The site to be covered on this bacterial methylated-DNA-[protein]-cysteine S-methyltransferase DNA binding domain-containing protein mixes leucines and aromatic rings with exposed carboxylates. A nanobody has to bury the greasy parts without stranding those charges away from water. All structures here are computed, and each verdict comes from predicted interface scores, not from a measured affinity.

Target sequence: MQPFTRAVIEQIKSIPPGKVMTYGGVAAAAGSPRAARQVVRILHSMSAKYELPWHRVVNAKGEIALHDDESRFLQQSLLEDEGVEIGIGGRIDLAVYGI

Starting nanobody: QVQLVESGGGLVQAGDSLRLSCAASGRTRDILAFAWFRQAPGKEREFVAAIFRVTGRTYYADSVRGRFTISKDNAKNTVNLRMNSLKSEDTAIYYCAAEMPFSYGSYDDEEAYIYWGQGTQVTVSS

Predicted starting complex, target first:
Amino acid sequence: MQPFTRAVIEQIKSIPPGKVMTYGGVAAAAGSPRAARQVVRILHSMSAKYELPWHRVVNAKGEIALHDDESRFLQQSLLEDEGVEIGIGGRIDLAVYGI
Amino acid sequence: QVQLVESGGGLVQAGDSLRLSCAASGRTRDILAFAWFRQAPGKEREFVAAIFRVTGRTYYADSVRGRFTISKDNAKNTVNLRMNSLKSEDTAIYYCAAEMPFSYGSYDDEEAYIYWGQGTQVTVSS
């Protein structure tokens, strides 16, 4: 496993319940601030295998970025169960919930 | 990890009804969908029905639509398949499966499902 991939996995695992990070924030914390797309690819390939809390990663606007409706509804449900408020337009207040 | 355990299989006659149950345990909160697949002797495993955990939306293979009903009980982490008007061609091992987010494939592709039960035999005699 490449060092960046391991760092991304560890960073995502460290996000506490009720908090979120952005894809770019994860990339920066893993040592490559411009690699947000690679974080997306790691989530797609590794979340099931490593049981990542993938639902705690959102885009830079604080939005759930998944394309299919069922996955978006699941992510919203998981975040709401952890006490995260999801506002109008599906936005999460990153000042309150972001780390 | 998710564990799935099927029950309710057996020997019945054509025209009868049967209810299969699937108990899920472990990290069940991340489950996107439950499905039933079946495999008859000498055939490939085929999709039967799926239910999405949050919305409750259901889908059925054409061969079972109108005869089978999939349902869930989120409090008990169970999914059920009620099978009415059974035919001899329904004879198969029935498998419960669970889809996680970021899986490859759609709800009717077995590749979308990472967790599988051991299977339960349904035999429909004429």

Numbering runs sequentially along each chain, with no antibody scheme. Replacements are always in the nanobody, and each mutant is built on and compared with the incumbent, the best design so far.

## Mutant 1

Thr55 to Ser changes a CDR2 residue that hydrogen-bonds to target Glu70 and lies against it and Phe73. Ile114 to Leu, in CDR3, changes one that grazes target Ala48. The pair is computed to be favorable and becomes the incumbent. Ser55 keeps the hydrogen bond and the Phe73 contact, so the methyl seems dispensable, while Leu114 remains marginal.

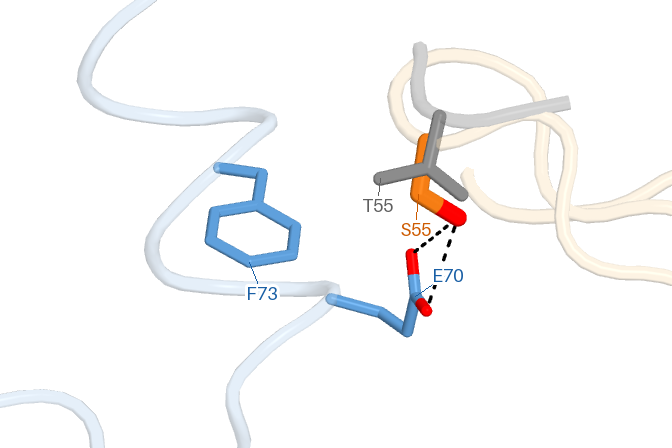
Thr55 to Ser beside target Glu70 and Phe73, with the old side chain gray, the new orange and the target blue. Each close-up shows one of several predicted models, with close polar atoms joined by dashes; some don't hold up in repeat predictions, and the text doesn't count them.

## Mutant 2

Asp30 to Ser alters CDR1 where it brushes target Trp54, Leu74 and Leu78, while Glu99 to Arg and Ser106 to Gly alter CDR3 residues without steady contacts. This mutant outperforms in silico, and all three carry forward. Their contacts are unchanged, though removing a carboxylate from beside hydrophobic residues may help.

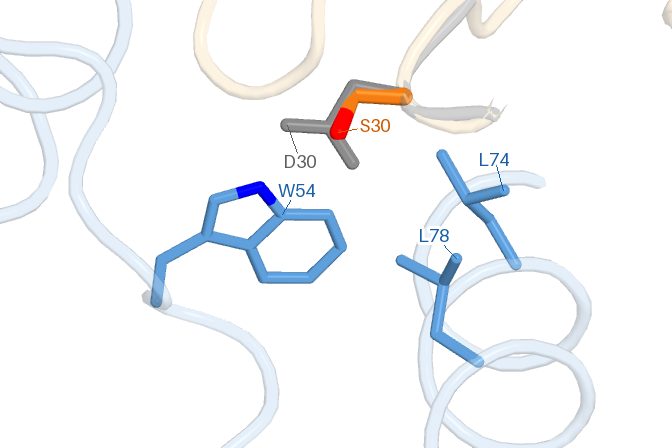
Asp30 to Ser near target Trp54, Leu74 and Leu78.

## Mutant 3

Ser30 to Thr joins Val54 to Phe and Phe102 to Ile. Ser30 is peripheral, Val54 rests on target Phe73 and Leu74, and CDR3's Phe102 nestles among target Leu43, His44, Ser47, Trp54 and Leu66. The set is predicted to be strongly deleterious. No reliable pose emerges, perhaps because two packed positions change shape at once.

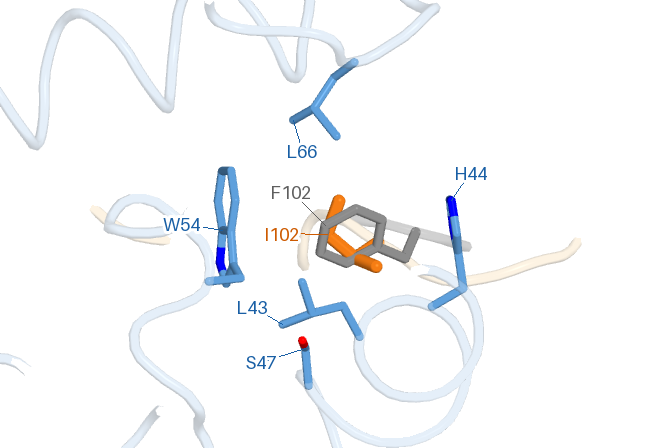
Phe102 to Ile among target Leu43, His44, Ser47, Trp54 and Leu66.

## Mutant 4

Tyr115 to Arg replaces a CDR3 residue that just reaches target Ala48. It is predicted to be neutral, so the incumbent stays. Arg115 finds no steady partner, and the nanobody's Arg27 loses its hydrogen bond to the target's Glu51 backbone. Neither contact appears essential.

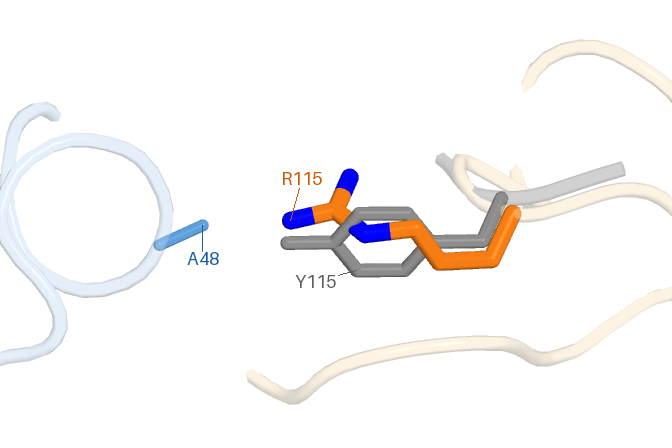
Tyr115 to Arg near target Ala48.

## Mutant 5

CDR3 takes Pro101 to Tyr, Phe102 to Tyr and Tyr104 to His. Pro101 sits on target Trp54 and Leu74, Phe102 occupies its pocket, and Tyr104 skims target His44. The result is far inferior by the score. The complex cannot be placed with confidence; added bulk or a buried hydroxyl could be responsible.

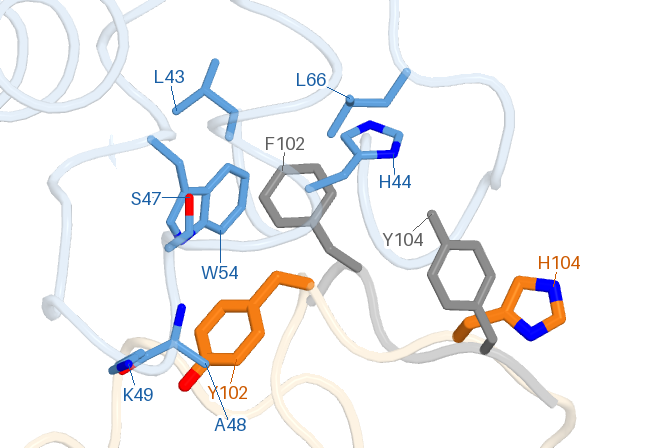
Phe102 to Tyr and Tyr104 to His, laid onto the incumbent's pose near target His44, Ser47 and Trp54.

## Mutant 6

Ser30 to Asp restores a charge at the rim, Phe102 to Gly removes the pocket's ring, and Gly105 to Asp changes a noncontacting CDR3 position. Together they underperform in silico. Gly102 only brushes target His44 and Ser71, Asp30 stays marginal, and the nanobody's Arg29 loses a salt bridge to target Asp81. The vacated pocket is a likely cost.

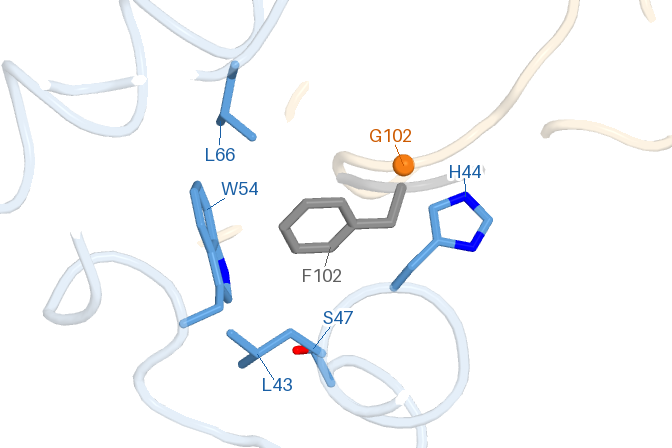
Phe102 to Gly among target Leu43, His44, Ser47, Trp54 and Leu66.

## Mutant 7

Tyr104 to Lys removes a ring in faint contact with target His44. This lone replacement is computed to be highly favorable and enters the incumbent. Lys104 has no steady target contact, so the contacts do not explain the gain. Loop conformation or long-range attraction to the acidic site might.

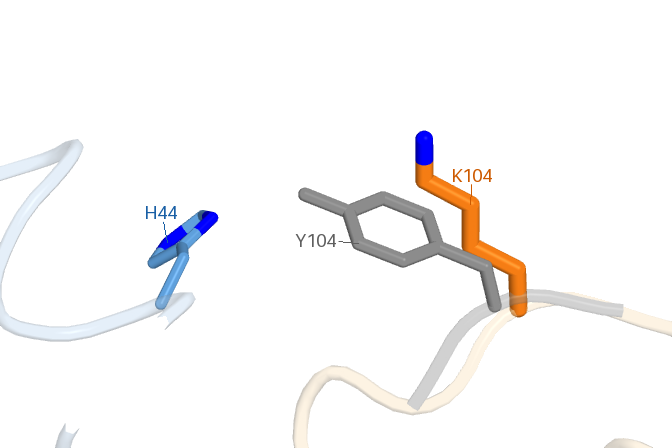
Tyr104 to Lys near target His44.

## Mutant 8

Here we have Arg53 to Glu, Val54 to Ala and Phe102 to Trp. Arg53 grazes target Leu74, Val54 covers target Phe73, Leu74 and Ser77, and Phe102 fills its pocket. The mutant underperforms badly in silico. Glu53 has no steady partner, Ala54 loses target Ser77, and Trp102 loses target Ser47 and Trp54, suggesting a poorer fit despite new CDR1 contacts.

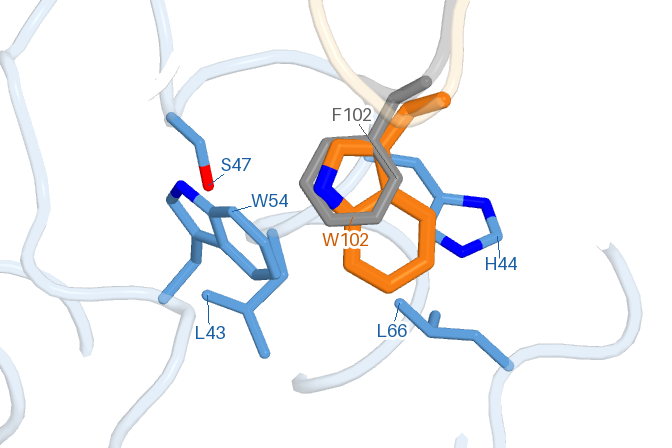
Phe102 to Trp among target Leu43, His44, Ser47, Trp54 and Leu66.

## Mutant 9

Arg27 to His changes CDR1's contact with target Glu51, while Pro101 to Met and Phe102 to Glu change the pair flanking target Trp54. The combination is computed to be very unfavorable. The pose shifts, His27 lacks the backbone hydrogen bond, and Met101 trades target Leu74 for Leu66. Glu102 turns to target His44 and the Ala48 backbone, plausibly because a carboxylate is costly to bury.

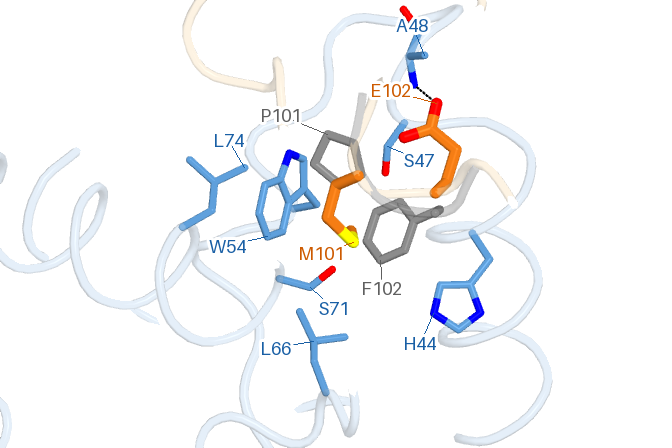
Phe102 to Glu and Pro101 to Met near target His44, Ala48, Trp54 and Leu66.

## Mutant 10

Three arginines go: Arg27 to Leu, Arg29 to Tyr and Arg57 to Lys. Respectively, they hydrogen-bond to the target's Glu51 backbone, pair with its Asp81 and graze its Glu70. The exchange is predicted to be neutral and is not kept. Leu27 still touches target Glu51, and Tyr29 leans on target Leu78, possibly offsetting the lost polar bonds. Pro101 slips off target Leu74.

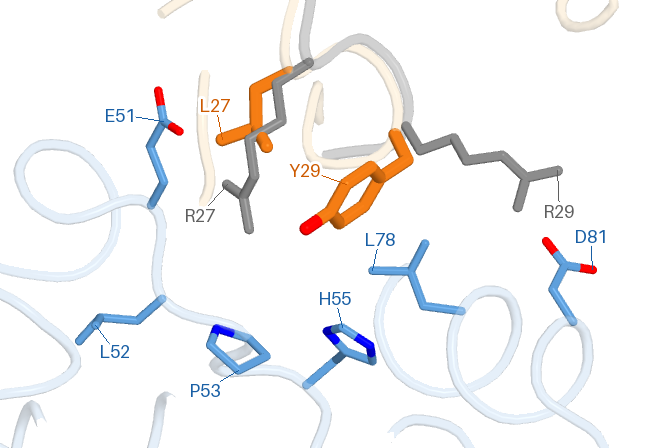
Arg29 to Tyr and Arg27 to Leu near target Glu51, Leu78 and Asp81.

## Mutant 11

Leu32 to Arg, Phe52 to Val and Val54 to Ile all face one target helix. Leu32 contacts its Glu70 and Leu74, Phe52 its Glu70, and Val54 its Phe73, Leu74 and Ser77. By the score, this mutant is greatly inferior. It yields no trustworthy pose, possibly because a charge and two new shapes disrupt close packing.

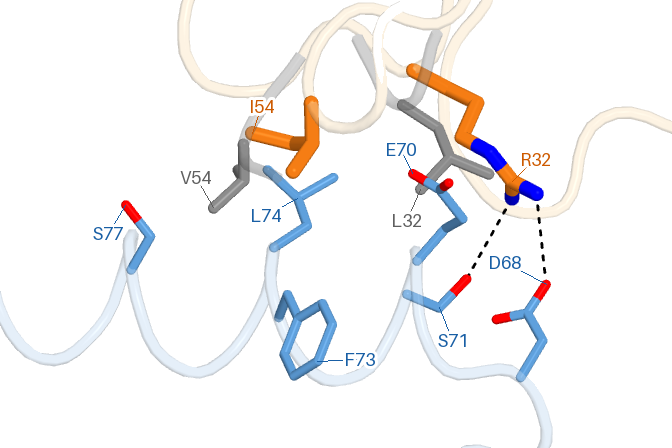
Leu32 to Arg and Val54 to Ile near target Glu70, Phe73 and Leu74.

## Mutant 12

Phe52 to Tyr adds a hydroxyl to the ring against target Glu70, and Pro101 to Leu replaces the proline on target Trp54 and Leu74. The prediction is that they are severely deleterious. Yet Tyr52 keeps its contact and Leu101 adds target Leu66 and Ser71. Lost proline rigidity may outweigh the extra packing, and the nanobody's Arg29 now approaches the like-charged target Arg56.

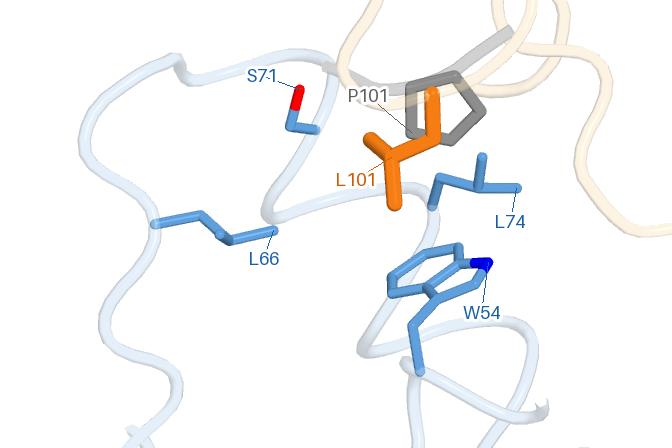
Pro101 to Leu among target Trp54, Leu66, Ser71 and Leu74.

## Mutant 13

Ser30 to Thr and Ile31 to Lys alter CDR1 neighbors that lightly touch target Leu74, with Ser30 also near target Trp54. They are computed to be markedly unfavorable. No dependable pose is found, and such slight contacts hardly explain it. Thr30 also appears in mutant 3, but is never tested alone.

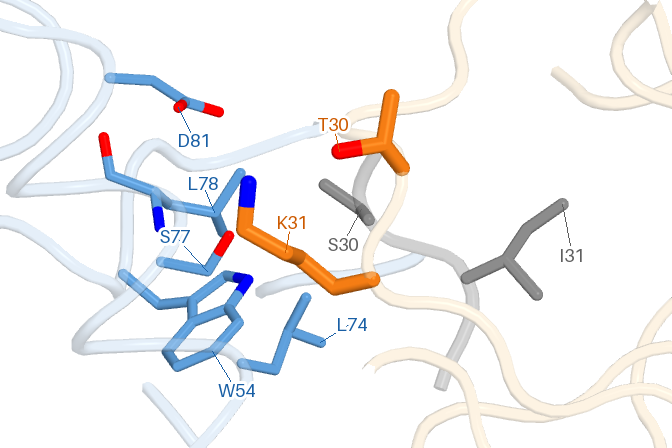
Ile31 to Lys and Ser30 to Thr, laid onto the incumbent's pose near target Trp54, Leu74 and Leu78.

## Mutant 14

Phe52 to Leu, Val54 to Leu and Ser55 to Thr rework CDR2's contacts with target Glu70, Phe73, Leu74 and Ser77. In silico, the trio underperforms by a wide margin. Its placement is uncertain, and since the starting design accommodates Thr55, the leucines are likelier causes.

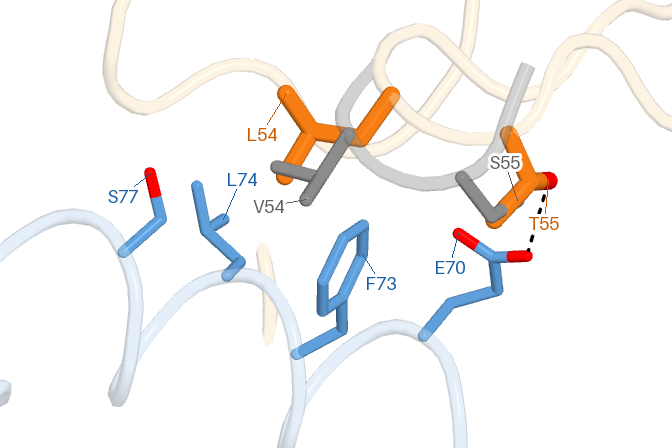
Val54 to Leu and Ser55 to Thr beside target Glu70, Phe73, Leu74 and Ser77.

## Mutant 15

Arg27 to Ala, Pro101 to Arg and Leu114 to Arg affect contacts with target Glu51, Trp54 and Leu74, and (faintly) Ala48, respectively. The mutant is inferior by the score. Ala27 cannot keep the hydrogen bond, though Arg29 picks it up. Arg101 swaps target Leu74 for Ser71, and Phe102 loses target Leu66, again suggesting that proline helps position the loop.

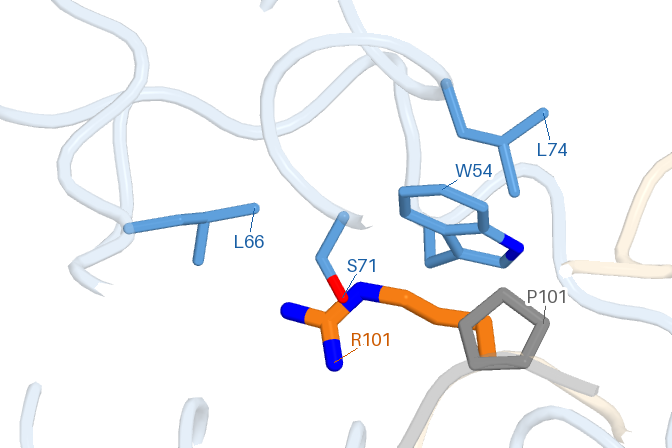
Pro101 to Arg among target Trp54, Leu66, Ser71 and Leu74.

## Mutant 16

Arg29 to Tyr removes the partner of target Asp81, and Phe102 to Arg puts a charge where the pocket's ring sits. This is predicted to be highly deleterious. Tyr29 rests on target Leu78, while Arg102 retains only target Leu43 and His44. Because Tyr29 is tolerated in mutant 10, Arg102 is the main suspect.

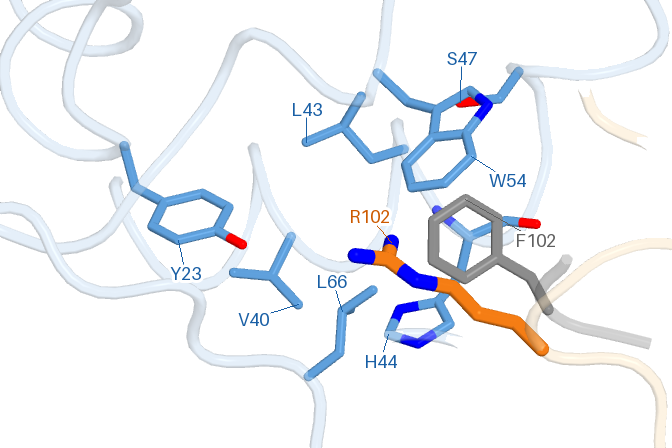
Phe102 to Arg near target Leu43, His44, Trp54 and Leu66.

## Mutant 17

Arg53 to Thr changes a residue grazing target Leu74, while Asp109 to Ser and Glu110 to Pro remove CDR3 acids with no steady contacts. The set is predicted to be beneficial and becomes the incumbent. None of the new residues holds a contact, but Arg29 gains a hydrogen bond to target Ser77 and packing against Leu78, so the effect is probably indirect.

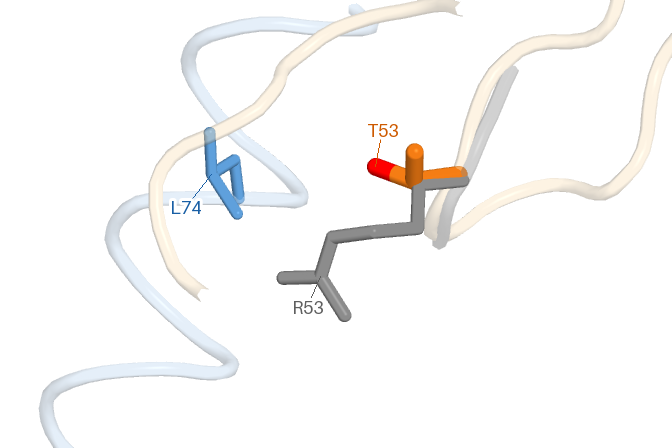
Arg53 to Thr near target Leu74.

## What the target wants

Mutant 17 is the best design overall, far superior to the start by the score and with a confidently predicted interface. It combines the replacements of mutants 1, 2, 7 and 17.

Final nanobody: QVQLVESGGGLVQAGDSLRLSCAASGRTRSILAFAWFRQAPGKEREFVAAIFTVSGRTYYADSVRGRFTISKDNAKNTVNLRMNSLKSEDTAIYYCAARMPFSKGGYDSPEAYLYWGQGTQVTVSS

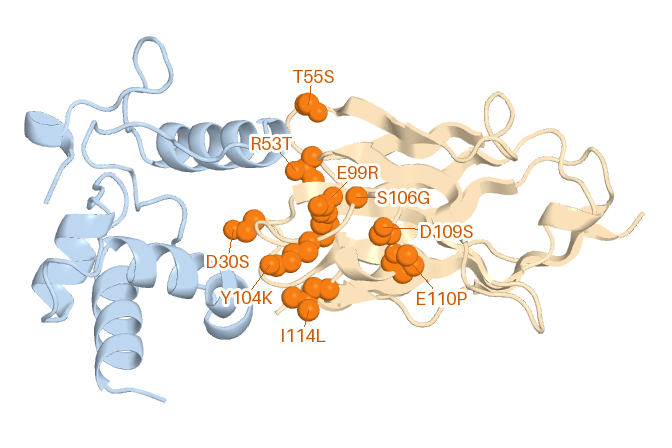
The final complex, with the target pale blue, the nanobody pale orange and the changed side chains as orange spheres.

The predictions favor a compact hydrophobic center. The nanobody's Phe102 fills the pocket of target Leu43, His44, Ser47, Trp54 and Leu66, with rigid Pro101 against target Trp54 and Leu74. Leu32, Phe52 and Val54 cover the target helix bearing Glu70, Phe73 and Leu74. Every mutant that changes any of these five ranks lower, although always with other replacements present.

At the edge, the models favor a small hydroxyl at 55 for target Glu70. Arg27 meets target Glu51 and Arg29 pairs with target Asp81, but both appear replaceable. Gains come mostly from positions with little direct contact, most clearly Lys104, and two improving sets remove acids. The predictions argue against charging or resizing the hydrophobic center, even when a larger side chain touches more of the target.